Student: The target is a DUF6935 domain-containing protein from a Tissierellia bacterium: MHFTYPTVPMTDEQLKALPEFGFDSPFKVASLLLLSLCAWSQDREACYQMIDTLKGPQKMSPMDRQFVRDRMMGKGDYLARAYFEGATPDNNYTPNEPYSIDVEENAYTYNDPGYARVQVNTTGADSPRYITLRQKGEEWFVWEFAGILPDIRKPKAEDPWA

The starting nanobody, numbered sequentially, is: QVQLVESGGGLVQAGGSLRLSCAASGYTSGLSFMGWYRQAPGKERELVAGIFFLQDLTYYADSVKGRFTISRDNAKNTVYLQMNSLKPEDTAVYYCAAKTRRDPSKLYWGQGTQVTVSS

The predicted pose of the binder on its target:
């Protein structure tokens, strides 16, 4: 599924202002998570608020926040951008404008009842990554996203051996 | 309940212009977004132009940049779409859409207005 976003939100209110904002598709909620993480280097607290909005009933613990901070350290400028169309290590992970992203279903997406495990790809890794969403009624909320954070290649400009 | 009333559609020759209007009413909190979508036969509805009120920012789809201009009248809670240099591929039903700050999961729609651009 392909999602295009007219702006990148830098606050929770801006996230909610997106016409696409909603919880009716696990693929859309996953794409909004990655879009919200693009704000990390500008305003970490706003980024935490946006993550919690997309997590809905079960917000991050202090331990969850620390894990995200530790994984984003030194990478917050580019990590989330790396998942968007047009971003590569060679162009400092600069996506095409407007930002767009593919979030994919596979044969295993709905294997666990009440959950959706959706696939995302990046030029910063050789294998796909996954976000898990949990259903509440007809709505989907972010459940687990730790797997999108590690092992994203540095942009060429930040690689001293490039 | 938010109500959106559209006007200004019609038939025009290629190269011509039209101006669409959308008046918003019936909301108790501020608007966060207003914009214009269009849907051609057999195609999905697409965002053509929008105003993000919290960012004071405008958006245009690539297919209309430089030809279409979205604007608002602050006194009337009305947005306009000025459509210049119209092409046959601009033929579609045009829909006004709005979002309120109070209900961020809901996008409100107008009834649509037909724009037809003949060769």
């Amino acid at each position: 599924m392909h999602f295009t976003y007219p702006t990148v939100p830098m606050t929770d209110e801006q996230l909610k202002a997106l016409p696409e904002f909603g919880f009716d598709s696990p693929f859309k909620v996953a794409s909004l998570l990655l879009l919200s993480l693009c704000a990390w280097s500008q305003d970490r607290e706003a980024c935490y608020q946006m993550i919690d909005t997309l997590k809905g009933p079960q917000k991050m613990s202090p331990m969850d926040r620390q894990f995200v901070r530790d994984r984003m350290m030194g990478k917050g400028d580019y990590l989330a951008r790396a998942y968007f169309e047009g971003a590569t290590p060679d162009n400092n992970y600069t996506p095409n404008e407007p930002y767009s992203i593919d979030v994919e279903e596979n044969a295993y997406t709905y294997n666990d009842p009440g959950y959706a495990r959706v696939q995302v790809n990046t030029t910063g890794a050789d294998s796909p990554r996954y976000i898990t969403l949990r259903q509440k009624g007809e709505e989907w909320f972010v459940w687990e996203f730790a797997g999108i954070l590690p092992d994203i290649r540095k942009p060429k400009a930040e690689d001293p051996w490039a | 309940q938010v109500q959106l009333v559209e006007s200004g559609g019609g038939l025009v020759q290629a190269g011509g212009s039209l101006r669409l209007s959308c008046a918003a009413s019936g909301y108790t909190s501020g608007l966060s977004f207003m914009g214009w979508y269009r849907q051609a036969p057999g195609k999905e509805r697409e965002l053509v132009a929008g105003i993000f009120f919290l960012q004071d920012l405008t958006y245009y789809a690539d297919s209309v940049k430089g030809r279409f201009t979205i604007s608002r009248d602050n006194a009337k809670n009305t947005v306009y779409l000025q459509m210049n240099s119209l092409k046959p591929e601009d033929t579609a039903v045009y829909y006004c859409a709005a979002k309120t700050r109070r209900d961020p999961s809901k996008l409100y729609w107008g009834q649509g207005t037909q724009v037809t651009v003949s060769s």

Tutor: All structures and outcomes here are computational predictions, not measurements.

Student: What happens with S32F and L107S? The binder's S32, in CDR1, rests on the target's A17, and L107, in CDR3, on its P19.

Tutor: This mutant ranks far lower than the starting design, our parent, and has no reliable pose. Phenylalanine may crowd A17, or serine may leave P19 uncovered.

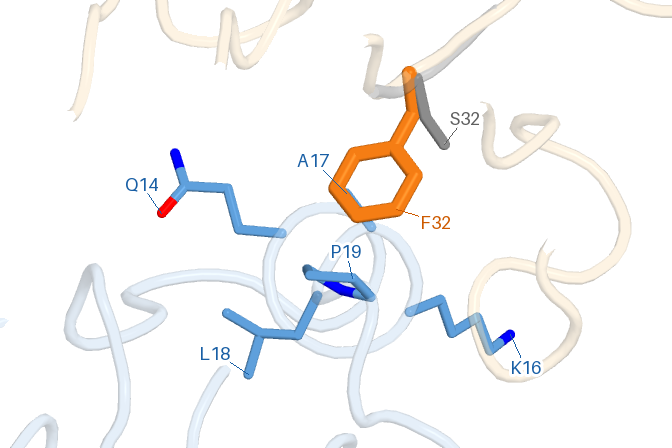
S32F on the parent's pose near target residues K16, A17 and P19, with the old side chain gray, the new one orange and the target blue. Here and below, any dashes link polar atoms that lie close in one sampled model; the discussion ignores those that don't recur across predictions.

Student: And F33P? That CDR1 ring lies against the target's P19.

Tutor: It ranks far lower, with no dependable placement. Proline removes the aromatic face and restricts the backbone, and either could matter.

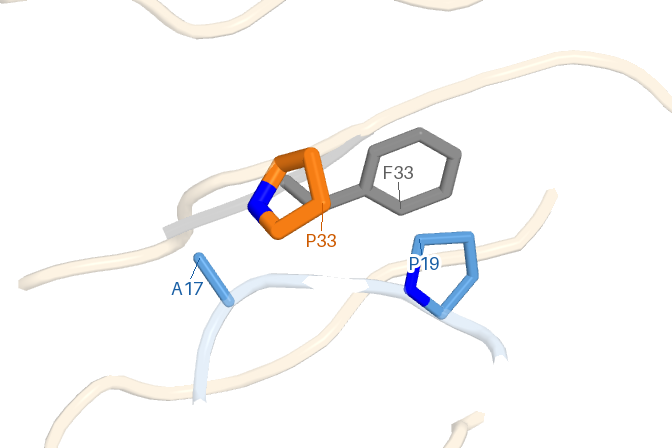
F33P on the parent's pose, beside target residues A17 and P19.

Student: How about F33Y with F52G? F33 covers the target's P19, while F52, in CDR2, touches its P6, T7, L18 and P19.

Tutor: The pair ranks far lower, and its position is uncertain. Glycine plausibly leaves a hydrophobic gap, though the mutations aren't separated here.

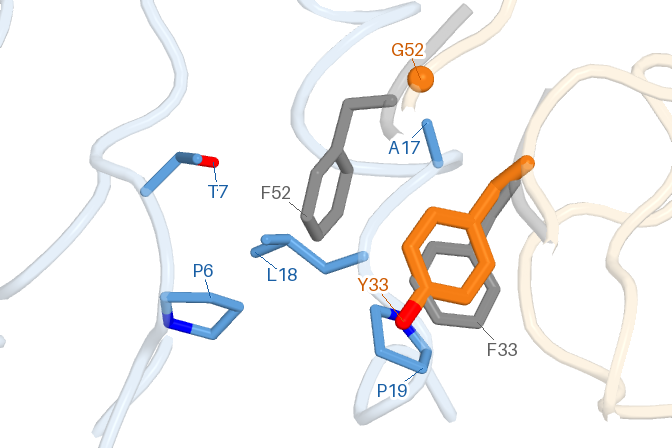
F52G and F33Y on the parent's pose, with target residues P6, T7, L18 and P19.

Student: What about D103E, at a CDR3 position with no consistent target contact?

Tutor: It ranks far higher and becomes the parent. Glutamate keeps the charge and adds a methylene, but makes no consistent contact either, so the contacts don't explain the gain.

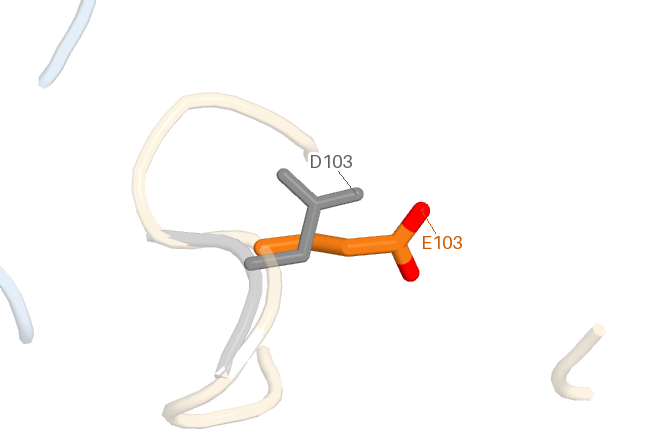
D103E, with no target residue close enough to draw.

Student: In CDR3, R101 forms a salt bridge with the target's E13. What does R101I do?

Tutor: It ranks about level, so the parent keeps R101. Isoleucine has no lasting contact, which suggests the bridge contributes little, as is common for exposed ion pairs.

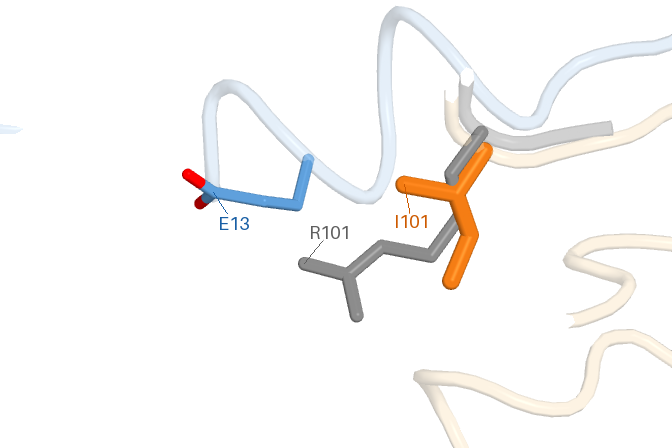
R101I beside the target's E13.

Student: And G30S with L31I? Neither CDR1 residue regularly touches the target.

Tutor: This mutant ranks far lower and lacks a trustworthy pose. Losing glycine's flexibility or adding a branch near the backbone might reshape the loop that presents S32 and F33.

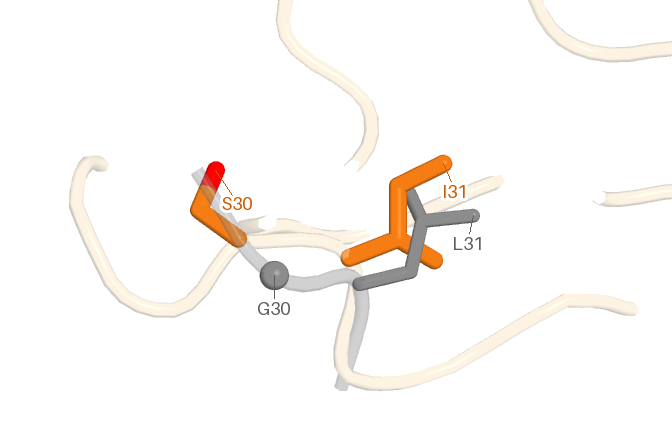
G30S and L31I on the parent's pose, with no target residue near enough to show.

Student: What about F33Y with F52L? Again, F33 meets the target's P19, and F52 spans P6, T7, L18 and P19.

Tutor: Together they rank far higher, and both pass into the new parent. Y33 stays on P19, while L52 sits against A17 and L18. The binder's L54 gains the target's Q14, its framework L47 leaves P6, and its K99 stops packing against L18, though it hydrogen-bonds to that backbone. Leucine may fit more neatly while still offering the hydrophobic surface glycine lacks, but neither mutation can take sole credit.

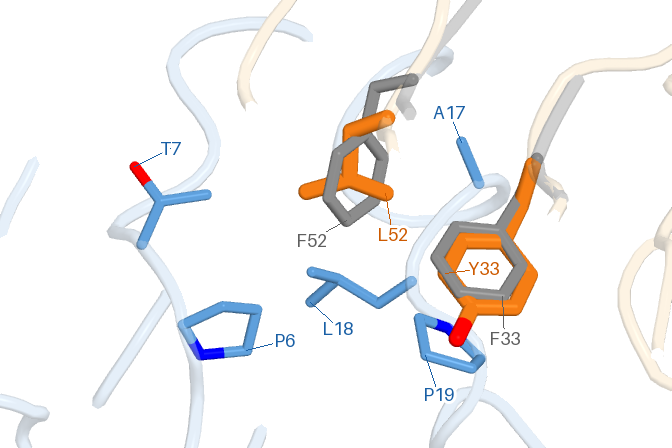
F52L and F33Y among target residues P6, T7, A17, L18 and P19.

Student: How do L52I and K99L fare? L52 touches the target's A17 and L18. K99, in CDR3, lies along A17 and P19 and bonds to the L18 backbone.

Tutor: They rank far lower, without a reliable pose. Leucine can't make lysine's hydrogen bond, and isoleucine changes the shape at 52, so there are two suspects.

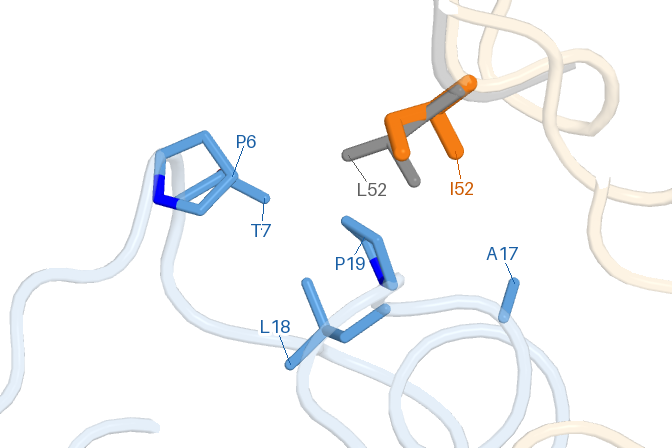
L52I on the parent's pose, near target residues A17, L18 and P19.

Student: And Y33W with K99F? Both old residues touch the target's P19, and K99 also holds A17 and the L18 backbone.

Tutor: The mutant ranks far lower. It docks differently, with W33 grazing the target's F67 and F99 against E144. Extra bulk or the missing hydrogen bond may disfavor the original site.

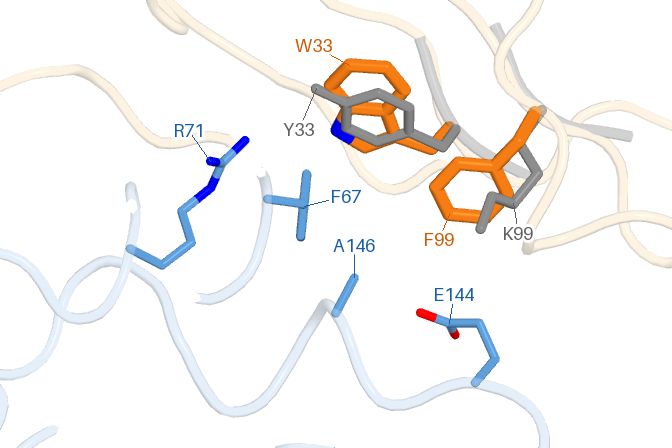
K99F and Y33W, with the parent laid onto the mutant's pose, near target residues F67 and E144.

Student: What of S32V and L57H? S32 touches the target's A17, and L57, in CDR2, its T7.

Tutor: The ranking hardly moves, and neither is kept. V32 and H57 retain those partners, while L52 trades A17 for P6. Both positions seem to allow some variety.

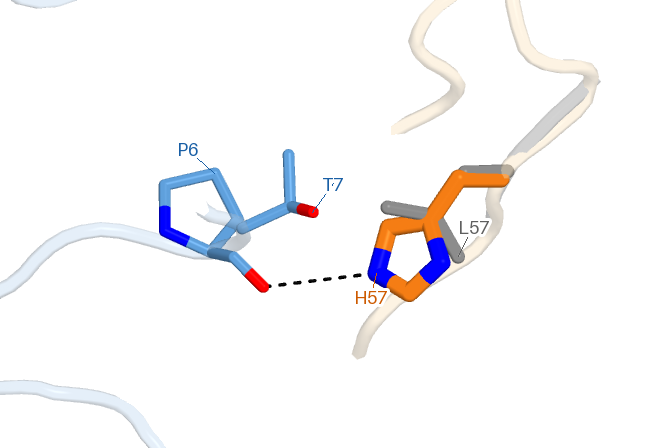
L57H beside target residues P6 and T7.

Student: How about L52I with S105A? L52 lies on the target's A17 and L18, and S105, in CDR3, only brushes F21, G22 and F23.

Tutor: That ranks far lower. I52 now touches P19 instead, and A105 rests on F21. Both mutants carrying L52I drop, hinting that its earlier branch fits poorly, although it never appears alone.

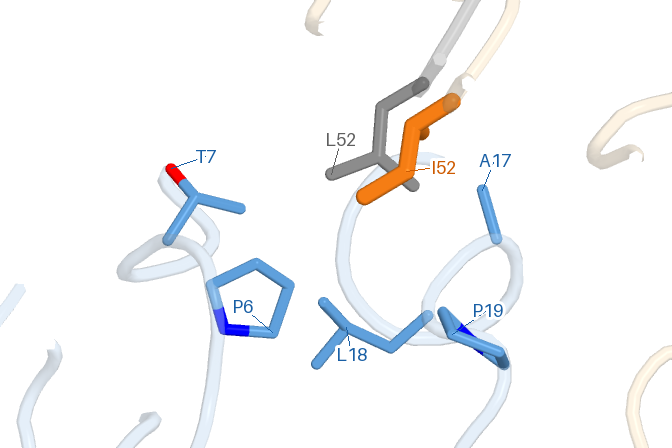
L52I with target residues A17, L18 and P19.

Student: And Q55L with P104Y? Q55, in CDR2, meets the target's Q14, and P104, in CDR3, its K16 and F21.

Tutor: This one ranks lower. Both new residues keep the same partners, so the contacts offer no explanation. Glutamine's polarity or proline's rigidity may be missed.

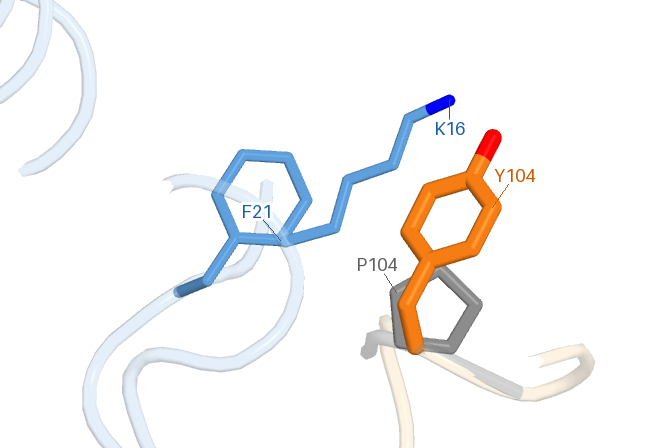
P104Y beside target residues K16 and F21.

Student: What do F53Y in CDR2 and R102Y in CDR3 do? Neither old residue has a persistent target contact.

Tutor: They rank about even with the parent and are left behind. Neither tyrosine gains a steady partner, probably explaining the small effect, although L52 loses the target's A17.

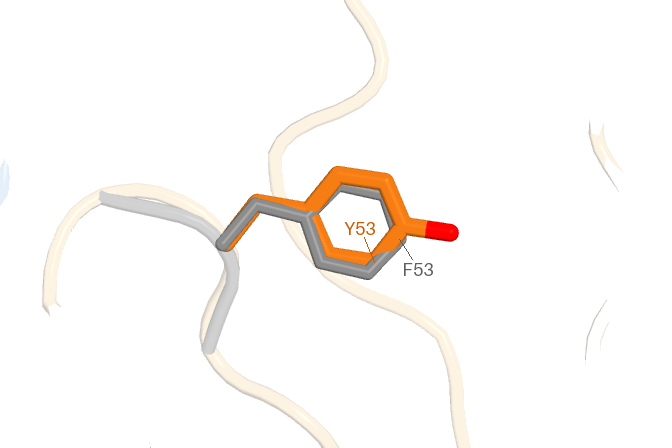
F53Y, with no target residue within drawing range.

Student: What about L54N with S105W? L54, in CDR2, rests on the target's E13 and Q14, and S105 skims F21, G22 and F23.

Tutor: The result ranks far lower, with no convincing pose. Asparagine may give up useful nonpolar contact with the helix, or tryptophan may be too large beside the target's loop.

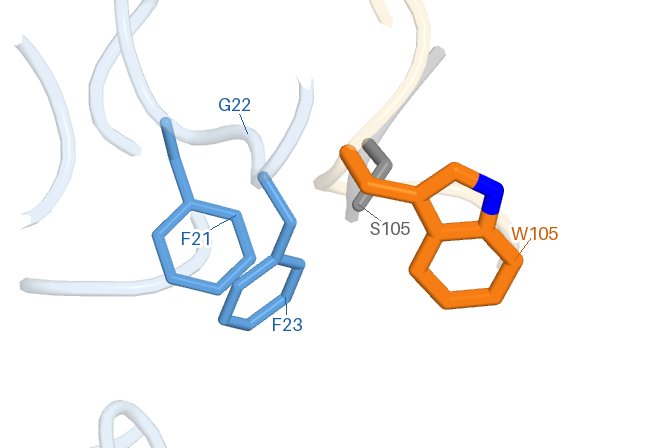
S105W on the parent's pose, near target residues F21, G22 and F23.

Student: And L57Y, where leucine touches the target's T7?

Tutor: Its rank is essentially unchanged, so L57 stays. Tyrosine reaches both P6 and T7, while L52 loses A17. Given the histidine result too, this looks like a permissive edge.

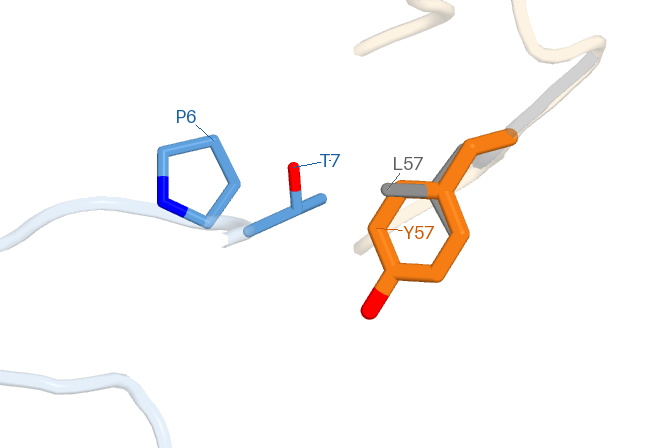
L57Y next to target residues P6 and T7.

Student: What does S32D do, where serine lies against the target's A17?

Tutor: It ranks far lower. D32 still touches A17, but L52 loses that contact, and K99 packs against L18 again. Since serine and valine are both tolerated, the likely cost is placing a charge against a nonpolar methyl group.

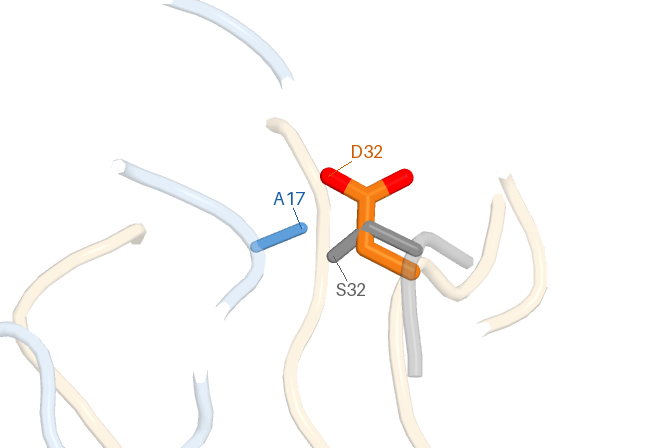
S32D beside the target's A17.

Student: Which design comes out best overall?

Tutor: The parent carrying F33Y, F52L and D103E, which ranks far higher than the start and has a confidently predicted interface: QVQLVESGGGLVQAGGSLRLSCAASGYTSGLSYMGWYRQAPGKERELVAGILFLQDLTYYADSVKGRFTISRDNAKNTVYLQMNSLKPEDTAVYYCAAKTRREPSKLYWGQGTQVTVSS

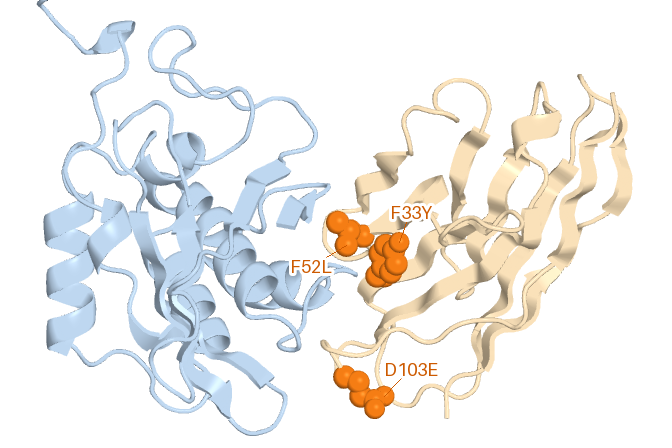
The final complex, with the target pale blue, the binder pale orange and the side chains that differ from the start as orange spheres.

Student: What does this target want from a binder?

Tutor: The predictions favor a close, largely nonpolar fit around the target's A17, L18 and P19. On the binder, that means a small uncharged residue at 32, tyrosine at 33 paired with leucine at 52, and lysine at 99 to reach the L18 backbone. Glutamate is favored over aspartate at 103, for reasons the contacts don't reveal.

Around that core, L107 covers the target's P19, L54 and Q55 meet its E13–Q14 stretch, P104 touches K16 and F21, and Y59 rests on P6. These look worth keeping, though Y59 is untested and the others change only in pairs. Positions 53, 57, 101 and 102 appear more forgiving.

Avoid aspartate at 32 and proline at 33. On the weaker evidence of paired mutations, also be wary of glycine or isoleucine at 52, replacing K99, altering G30 and L31, and large rings at 32 or 105.